The target was AP-1 complex subunit gamma-1 isoform X1 from Zeugodacus cucurbitae.

Target sequence: MDRNPQGPILTVLNKNDLLVQLVPVRRNDHLQIFMTTTNNSPTTLEEYICQAAVPRAFSLQMLSPSAMVLPPGGVITQELRVVSTSNAILRMRLRILYTVDGQLVVEQTEVTGFPDAALE

Starting nanobody (VHH), numbered sequentially along the chain: DVQLVESGGGLVHPGGSLRLSCAASGRTSSILLVGWFRQAPGKDREFVAAIYWNSGRTYYADSVQGRFTISRDNDKNSVYLQMNSLKPEDTAVYYCAAIRGEVPYIDDPFDWYWGRGTQVTVSS

The predicted pose of the binder on its target:
Amino acid sequence: MDRNPQGPILTVLNKNDLLVQLVPVRRNDHLQIFMTTTNNSPTTLEEYICQAAVPRAFSLQMLSPSAMVLPPGGVITQELRVVSTSNAILRMRLRILYTVDGQLVVEQTEVTGFPDAALE
Amino acid sequence: DVQLVESGGGLVHPGGSLRLSCAASGRTSSILLVGWFRQAPGKDREFVAAIYWNSGRTYYADSVQGRFTISRDNDKNSVYLQMNSLKPEDTAVYYCAAIRGEVPYIDDPFDWYWGRGTQVTVSS
Repeated sequence: MDRNPQGPILTVLNKNDLLVQLVPVRRNDHLQIFMTTTNNSPTTLEEYICQAAVPRAFSLQMLSPSAMVLPPGGVITQELRVVSTSNAILRMRLRILYTVDGQLVVEQTEVTGFPDAALE
Repeated sequence: DVQLVESGGGLVHPGGSLRLSCAASGRTSSILLVGWFRQAPGKDREFVAAIYWNSGRTYYADSVQGRFTISRDNDKNSVYLQMNSLKPEDTAVYYCAAIRGEVPYIDDPFDWYWGRGTQVTVSS
């Protein structure tokens, strides 16, 4: 019985004192994904952007983040929504961009382990 | 592909106003955000403002907060930068840039789409 379709917290990046986590929550007609990005470094991150890719069997909507500047100890939240057109297993590729002291940083990771690829 | 065309630059006195336009064409349904960047002579390019395509939420650099307003016209696939209370320090080439939010899984180029820029000169 799946009364609470929330999956486990997925840690998708933990590098350079930047922690990115996803919390997937199953809804009736989509997978809702709450992303948090936590800056555990002593420096401010600016121009924060997250891009995502999903297989063609899925449709992705990325909502706006809570901020694009991330001071030390700060957290950015951002919501993603995924709709499946099939029973395929969801995989997601994330690309995280930001600047530190005027230098562009690009990190990319692939995410698996989403709780339920079949959305009904 | 997304194509961006800027317009509206020019010469203006300090305290004046200009409105920049950025017309988007091509695969505009994949746009995540559109931003304005500027580059003054002898300086690095810097962020000015951004708007998320779907929500309309806006973000500004501290140096322009309260003076500049970014907006979007849904019917025209266009983004605007209203620049008020202009200062000599705002003199720069202004670039419109766009980034896609959803990228095909099997084709993963991270591409900014850039306009060619428009000159803004604030001079007394």

All structures and binding outcomes here were predicted computationally, and none was measured in an assay.

## Variant 1: L32V

L32V was expected to weaken the complex greatly compared with the starting design. In CDR1 of the binder, Leu32 had rested against the target's Met62. Valine is shorter and branches closer to the backbone, so it may have been unable to reach that methionine. This remains an inference, because the variant could not be placed reliably on the target. The starting design stayed on as the current lead.

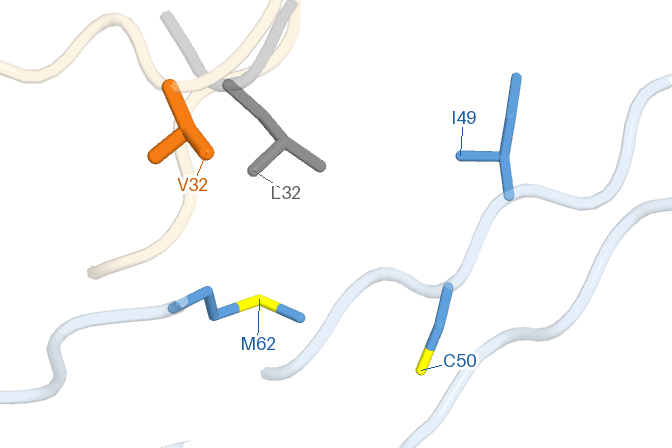
L32V, with the old side chain in gray, the new one in orange, and target residues Ile49, Cys50 and Met62 in blue. The close-ups each come from a single predicted structure, whose polar contacts are dashed; the description keeps to bonds found in a majority of the models.

## Variant 2: L33I

The L33I variant was predicted to bind less tightly than the current lead. Leu33, also in CDR1, had packed against the target's Ile49, whereas the isoleucine met target Leu104 in a shifted pose. Binder Arg57 gained a salt bridge to target Glu46, but binder Tyr52 came away from target Ser64 and Pro65. Leucine and isoleucine are similar in size and hydrophobicity, which suggests that shape mattered here. Leu33 was kept.

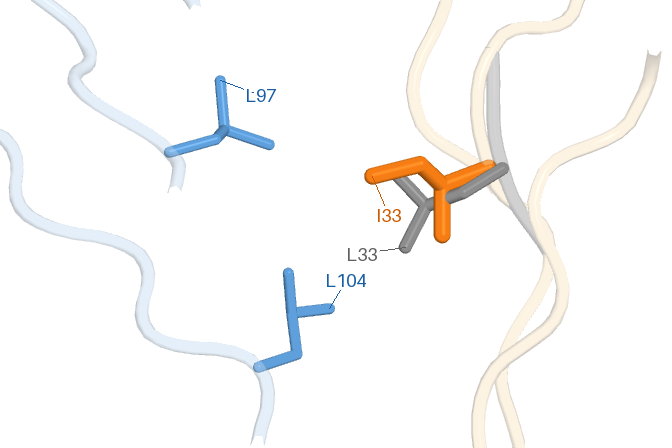
L33I near target Leu97 and Leu104, with the old binder laid onto the new pose.

## Variant 3: R57K

Against the current lead, R57K roughly tied on predicted affinity. Arg57 in CDR2 had lain against target Ser64 and Ser66 and hydrogen-bonded to the backbone of Pro65 and Ser66. Lysine gave up the packing on Ser66 but preserved the rest, and binder Glu102 picked up a contact with target Ser59. Either long, positive side chain seemed able to donate hydrogen bonds to this loop. The change was not carried forward.

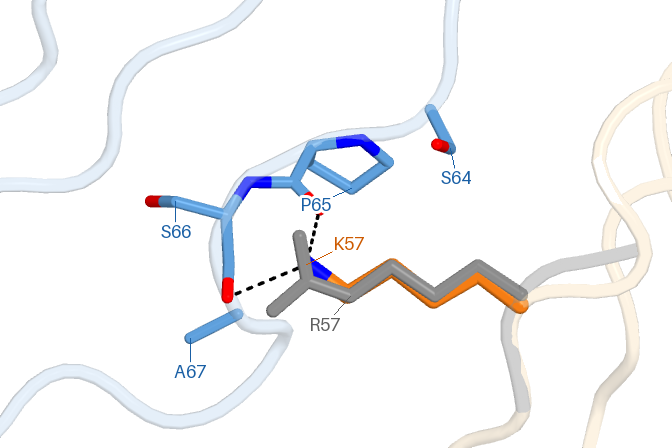
R57K beside target Ser64, Pro65, Ser66 and Ala67.

## Variant 4: S55D

For the S55D variant, modelled binding improved. Ser55 in CDR2 already formed a hydrogen bond with target Ser64. Aspartate retained it and also bonded to that residue's backbone, plausibly because a carboxylate can accept hydrogen bonds from a hydroxyl and a backbone NH at once. Binder Phe110 lost its contact with target Gln51, but S55D still became the current lead.

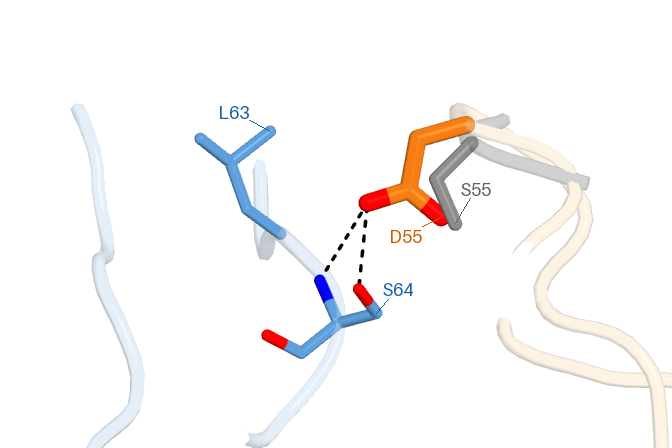
S55D next to target Leu63 and Ser64.

## Variant 5: V103I

Next came V103I, which improved predicted binding. Val103 in CDR3 had only grazed the target, along Gln51 to Val54 and at Arg95. Isoleucine settled against target Ala53, and its backbone hydrogen-bonded to the backbone of target Ala52. The extra carbon may have seated the loop well enough for the main chains to pair. V103I joined S55D in the current lead.

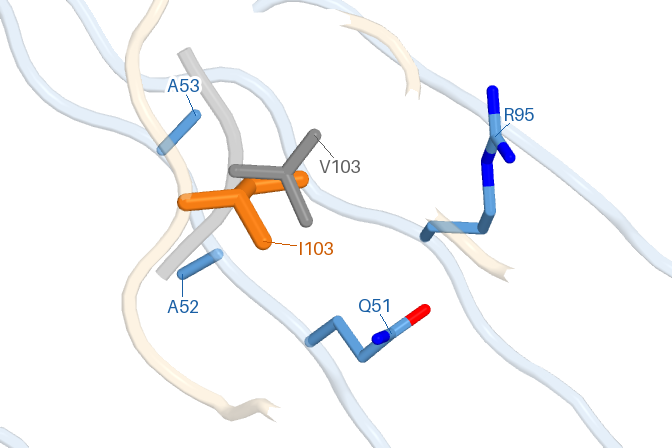
V103I with target Gln51, Ala52, Ala53 and Arg95.

## Variant 6: L33R and D55P

The binder was changed by L33R and D55P together, and predicted binding was severely impaired. In CDR1, Arg33 still touched target Ile49 and also reached Met68. In CDR2, Pro55 lay against target Leu63 and Ser64 and bonded to Ser64 through its own backbone, but the carboxylate was gone.

Although binder Asn54 gained hydrogen bonds to target Ser64, binder Arg57 lost its bond to target Ser66, and binder Tyr59 stopped packing on target Pro65. A charge beside hydrophobic residues or a proline constraining CDR2 could each have been responsible. Both changes were dropped.

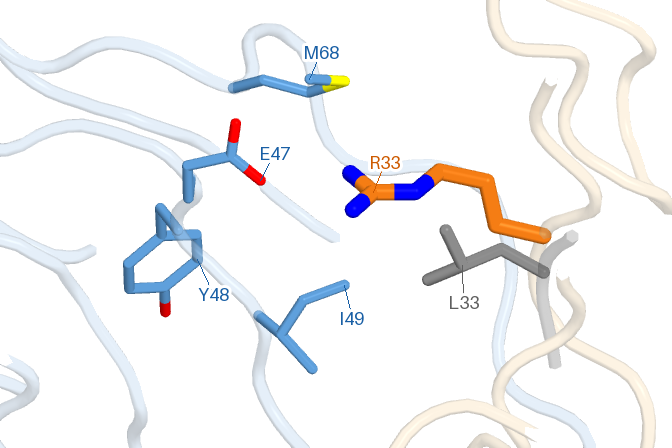
L33R among target Glu47, Tyr48, Ile49 and Met68.

## Variant 7: L33I and Y105K

Combining L33I with Y105K was expected to weaken the complex. Tyr105 in CDR3 had covered target Ala53, Val54, Pro55, Arg91 and Met92, with a hydrogen bond from its backbone to Arg93. Lysine made no lasting contact, and neither did Ile33, where leucine had touched target Ile49. The pose shifted, and binder Arg100 and Gly101 lost their backbone bonds to target Gln51 and Ala52.

Replacing a broad ring with a positive charge near target arginines is chemically unfavorable, but L33I had already done harm alone, so the lysine's share was unclear. Neither change was kept.

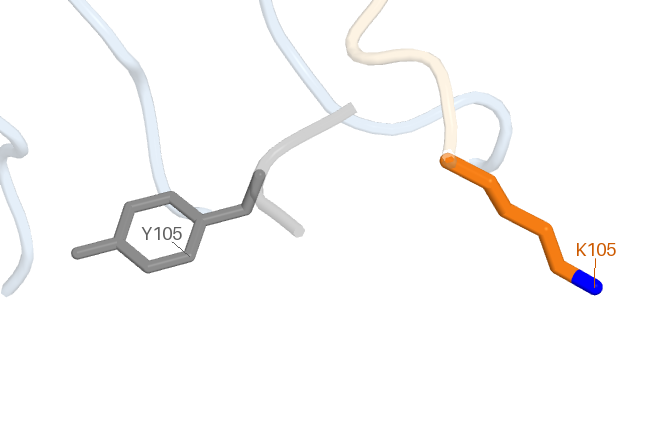
Y105K with the old binder laid onto the new pose and no target residue close enough to draw.

## Variant 8: D55N and D108E

Against the current lead, D55N with D108E lost heavily on predicted affinity. Asn55 still hydrogen-bonded to target Ser64, but no longer to its backbone. In CDR3, Asp108 had only brushed target Arg95, while Glu108 bonded through its backbone to target Arg93. Binder Tyr105 also lost its packing against target Arg91.

Asparagine trades an acceptor oxygen for a donor group, which may have suited Ser64 less well. Still, these modest differences did not fully explain so large a drop, and neither change was isolated. The current lead stood.

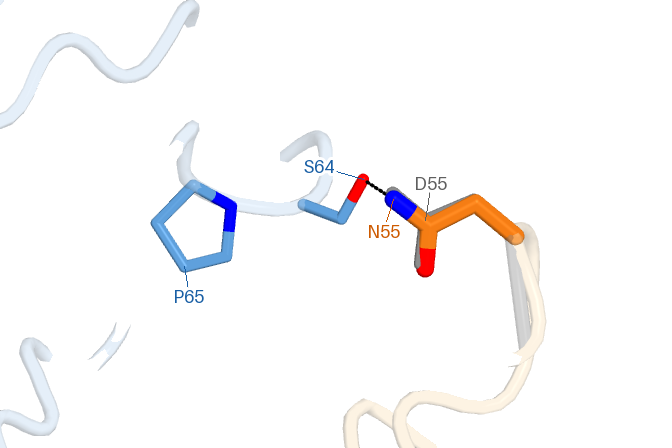
D55N near target Ser64 and Pro65, with the old binder laid onto the new pose.

## Variant 9: G101E

With G101E, computed binding deteriorated. Gly101 in CDR3 had paired backbone to backbone with target Ala52. Glutamate instead packed against target Leu60 and Gln61 and bonded to the backbone of Gln61 and Met62. Meanwhile, binder Ile103 lost its own bond to target Ala52, and binder Tyr105 left target Ala53 and Val54. The new side chain apparently gained its contacts by pulling CDR3 away from more useful ones, and glycine stayed.

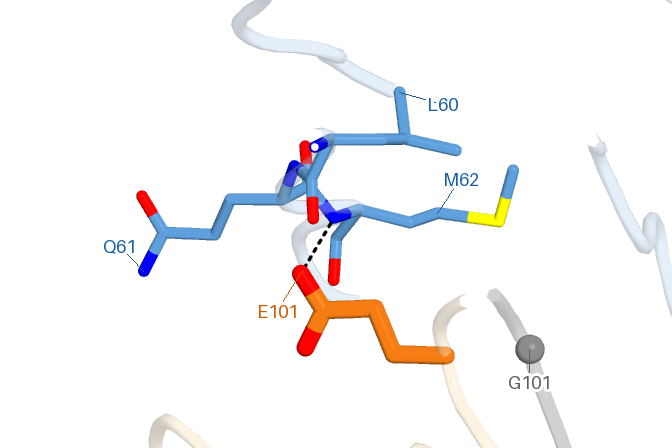
G101E alongside target Leu60, Gln61 and Met62.

## Variant 10: P109N

Then came P109N, which strengthened predicted binding. Neither proline nor asparagine at this CDR3 position made a stable contact with the target, so the effect was probably indirect. Binder Ile103 gained a backbone pairing with target Val54, binder Pro104 met target Arg56, and framework Phe47 reached target Met68.

In exchange, binder Leu33 left target Ile49, and binder Asp55 and Gly101 lost their bonds to the backbone of target Ser64 and Ala52, respectively. Removing proline's constraint may have let CDR3 settle more favorably. P109N was carried forward with S55D and V103I.

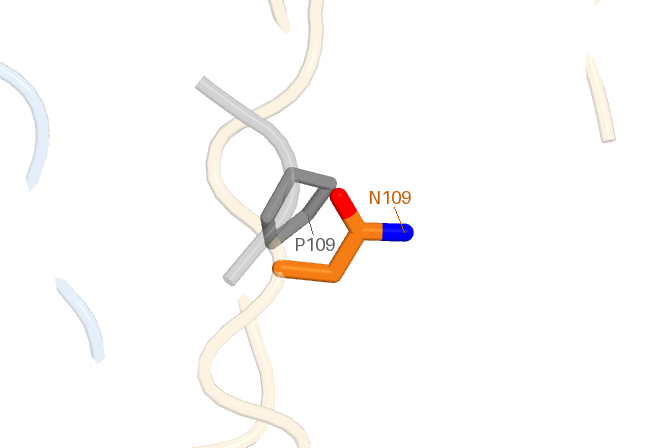
P109N, with no target residue near enough to be shown.

## Variant 11: G101R and E102Q

The binder received G101R and E102Q, and the predicted result was weaker binding. In CDR3, Gly101 had been only lightly touching target Ala52 and Leu60, while Glu102 bonded to the backbone of Leu60. The variant adopted a different pose, with the Arg101 backbone bonded to target Gln51 and Gln102 just skimming the same residue. Added bulk at 101 would fit the G101E result, but losing the Glu102 bond could also have contributed. Both changes were discarded.

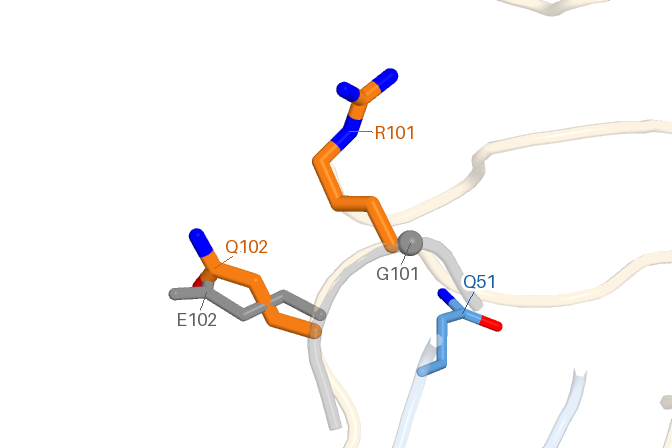
G101R and E102Q near target Gln51, with the old binder laid onto the new pose.

## Variant 12: Y52Q

Y52Q was expected to make the complex much weaker. Tyr52 in CDR2 had rested on target Ser64 and Pro65. With glutamine the binder docked differently, and the new residue made only glancing contact with target Glu47. Aromatic rings pack well against proline, and a flexible amide probably could not replace that flat surface. Tyr52 was retained.

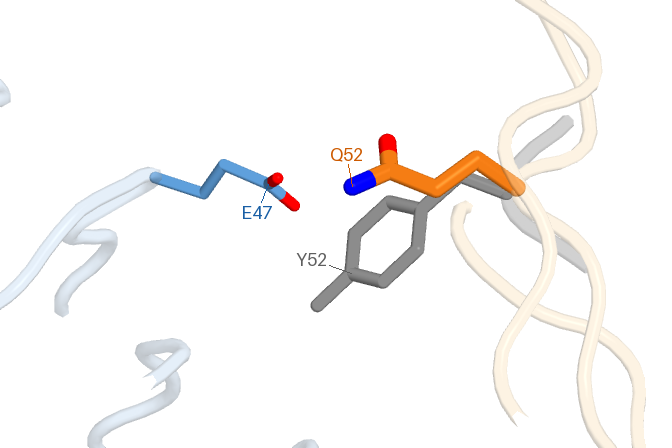
Y52Q near target Glu47, with the old binder laid onto the new pose.

## Variant 13: N54L and P104D

The variant carrying N54L and P104D was predicted to bind more tightly than the current lead. In CDR2, Asn54 had hydrogen-bonded to the backbone of target Met62, and leucine replaced this with packing against Gln61 and Leu63. In CDR3, Asp104 maintained proline's contact with target Arg56 and added a salt bridge to it.

Both changes made chemical sense, with leucine meeting leucine and an acid meeting arginine, but their contributions could not be separated. Both entered the current lead.

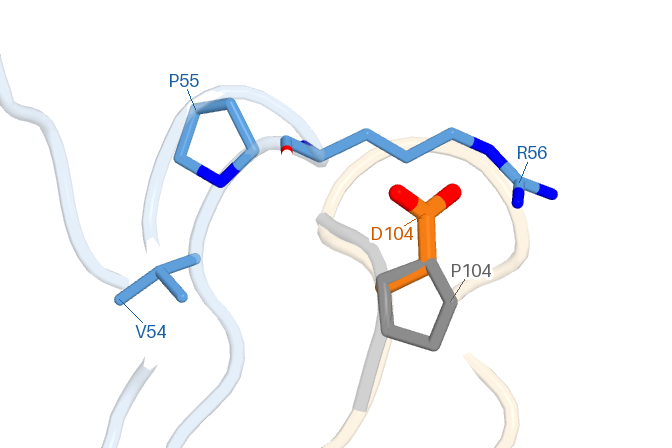
P104D beside target Val54, Pro55 and Arg56.

## Variant 14: D55S

Against the current lead, the reversion D55S lost on predicted affinity. Binder Asp55 had hydrogen-bonded to target Ser64, whereas serine held no consistent contact and the binder took a different pose. This agreed with variant 4 in a new background, suggesting that the carboxylate helped hold CDR2 in place. Asp55 stayed.

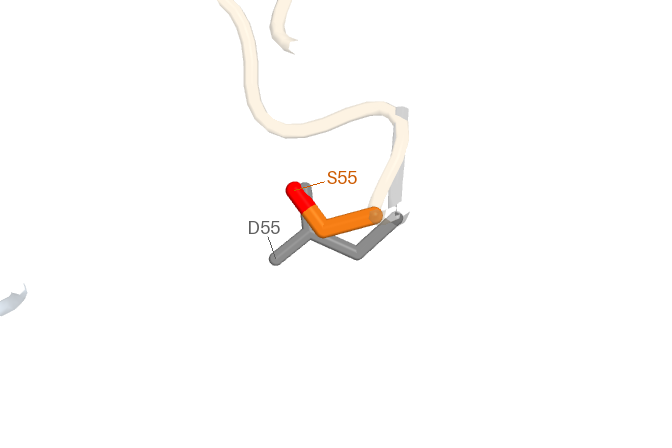
D55S with the old binder laid onto the new pose and no target residue within drawing distance.

## Variant 15: D55Q and D107E

For D55Q with D107E, modelled binding declined. Gln55 lost the bond to target Ser64, and neighboring binder Leu54 came off target Leu63. In CDR3, Asp107 had formed a salt bridge with target Arg56. The longer glutamate bridged to target Arg91 instead, packed against Val54 and Pro55, and paired with the Val54 backbone, while binder Asp104 stopped packing on target Arg56. Either disturbance could have outweighed the new contacts, and neither change was kept.

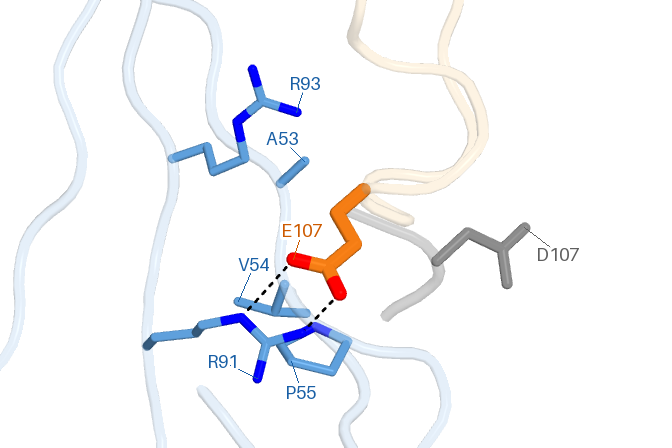
D107E near target Val54, Pro55, Arg91 and Arg93, with the old binder laid onto the new pose.

## What the predictions favor

The best design overall was variant 13, which carried N54L, S55D, V103I, P104D and P109N. It was predicted to bind far better than the starting nanobody, and its interface was modelled with confidence.

Final sequence: DVQLVESGGGLVHPGGSLRLSCAASGRTSSILLVGWFRQAPGKDREFVAAIYWLDGRTYYADSVQGRFTISRDNDKNSVYLQMNSLKPEDTAVYYCAAIRGEIDYIDDNFDWYWGRGTQVTVSS

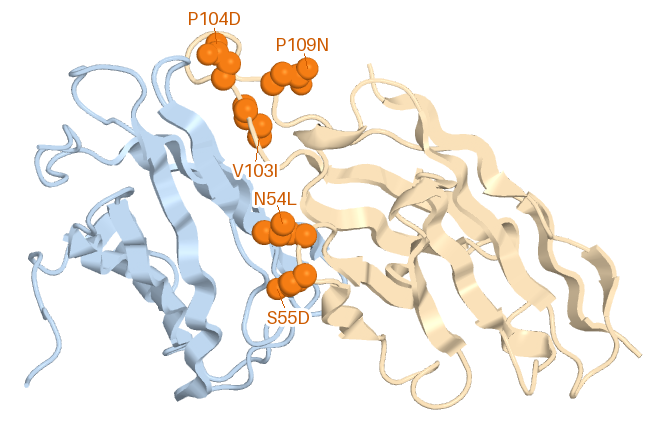
The whole final complex, with the target in pale blue, the binder in pale orange, and side chains that differ from the start as orange spheres.

Along target Gln61 to Met68, the predictions favor a CDR2 that combines packing with hydrogen bonds. That means an aromatic ring at binder position 52, aspartate at 55 facing target Ser64, and arginine or lysine at 57, supported by Leu54 and Tyr59. In CDR1, they favor leucines at 32 and 33 against target Met62 and Ile49.

In CDR3, they favor a backbone that can bond along target Gln51 to Val54, with glycine at 101, isoleucine at 103 and asparagine over proline at 109. Binder Tyr105 and Phe110 supplied broad aromatic packing, Asp104 and Asp107 paired with target Arg56, and binder Asp108 paired with target Arg93, although none of these aromatic or acidic positions was tested alone.

The predictions argue most clearly against valine at binder position 32 and glutamine at 52, and also against isoleucine at 33, giving up Asp55, or placing a large side chain at 101. New contacts were a poor guide on their own, since several variants gained some while disturbing the rest of the interface and were predicted to bind more weakly.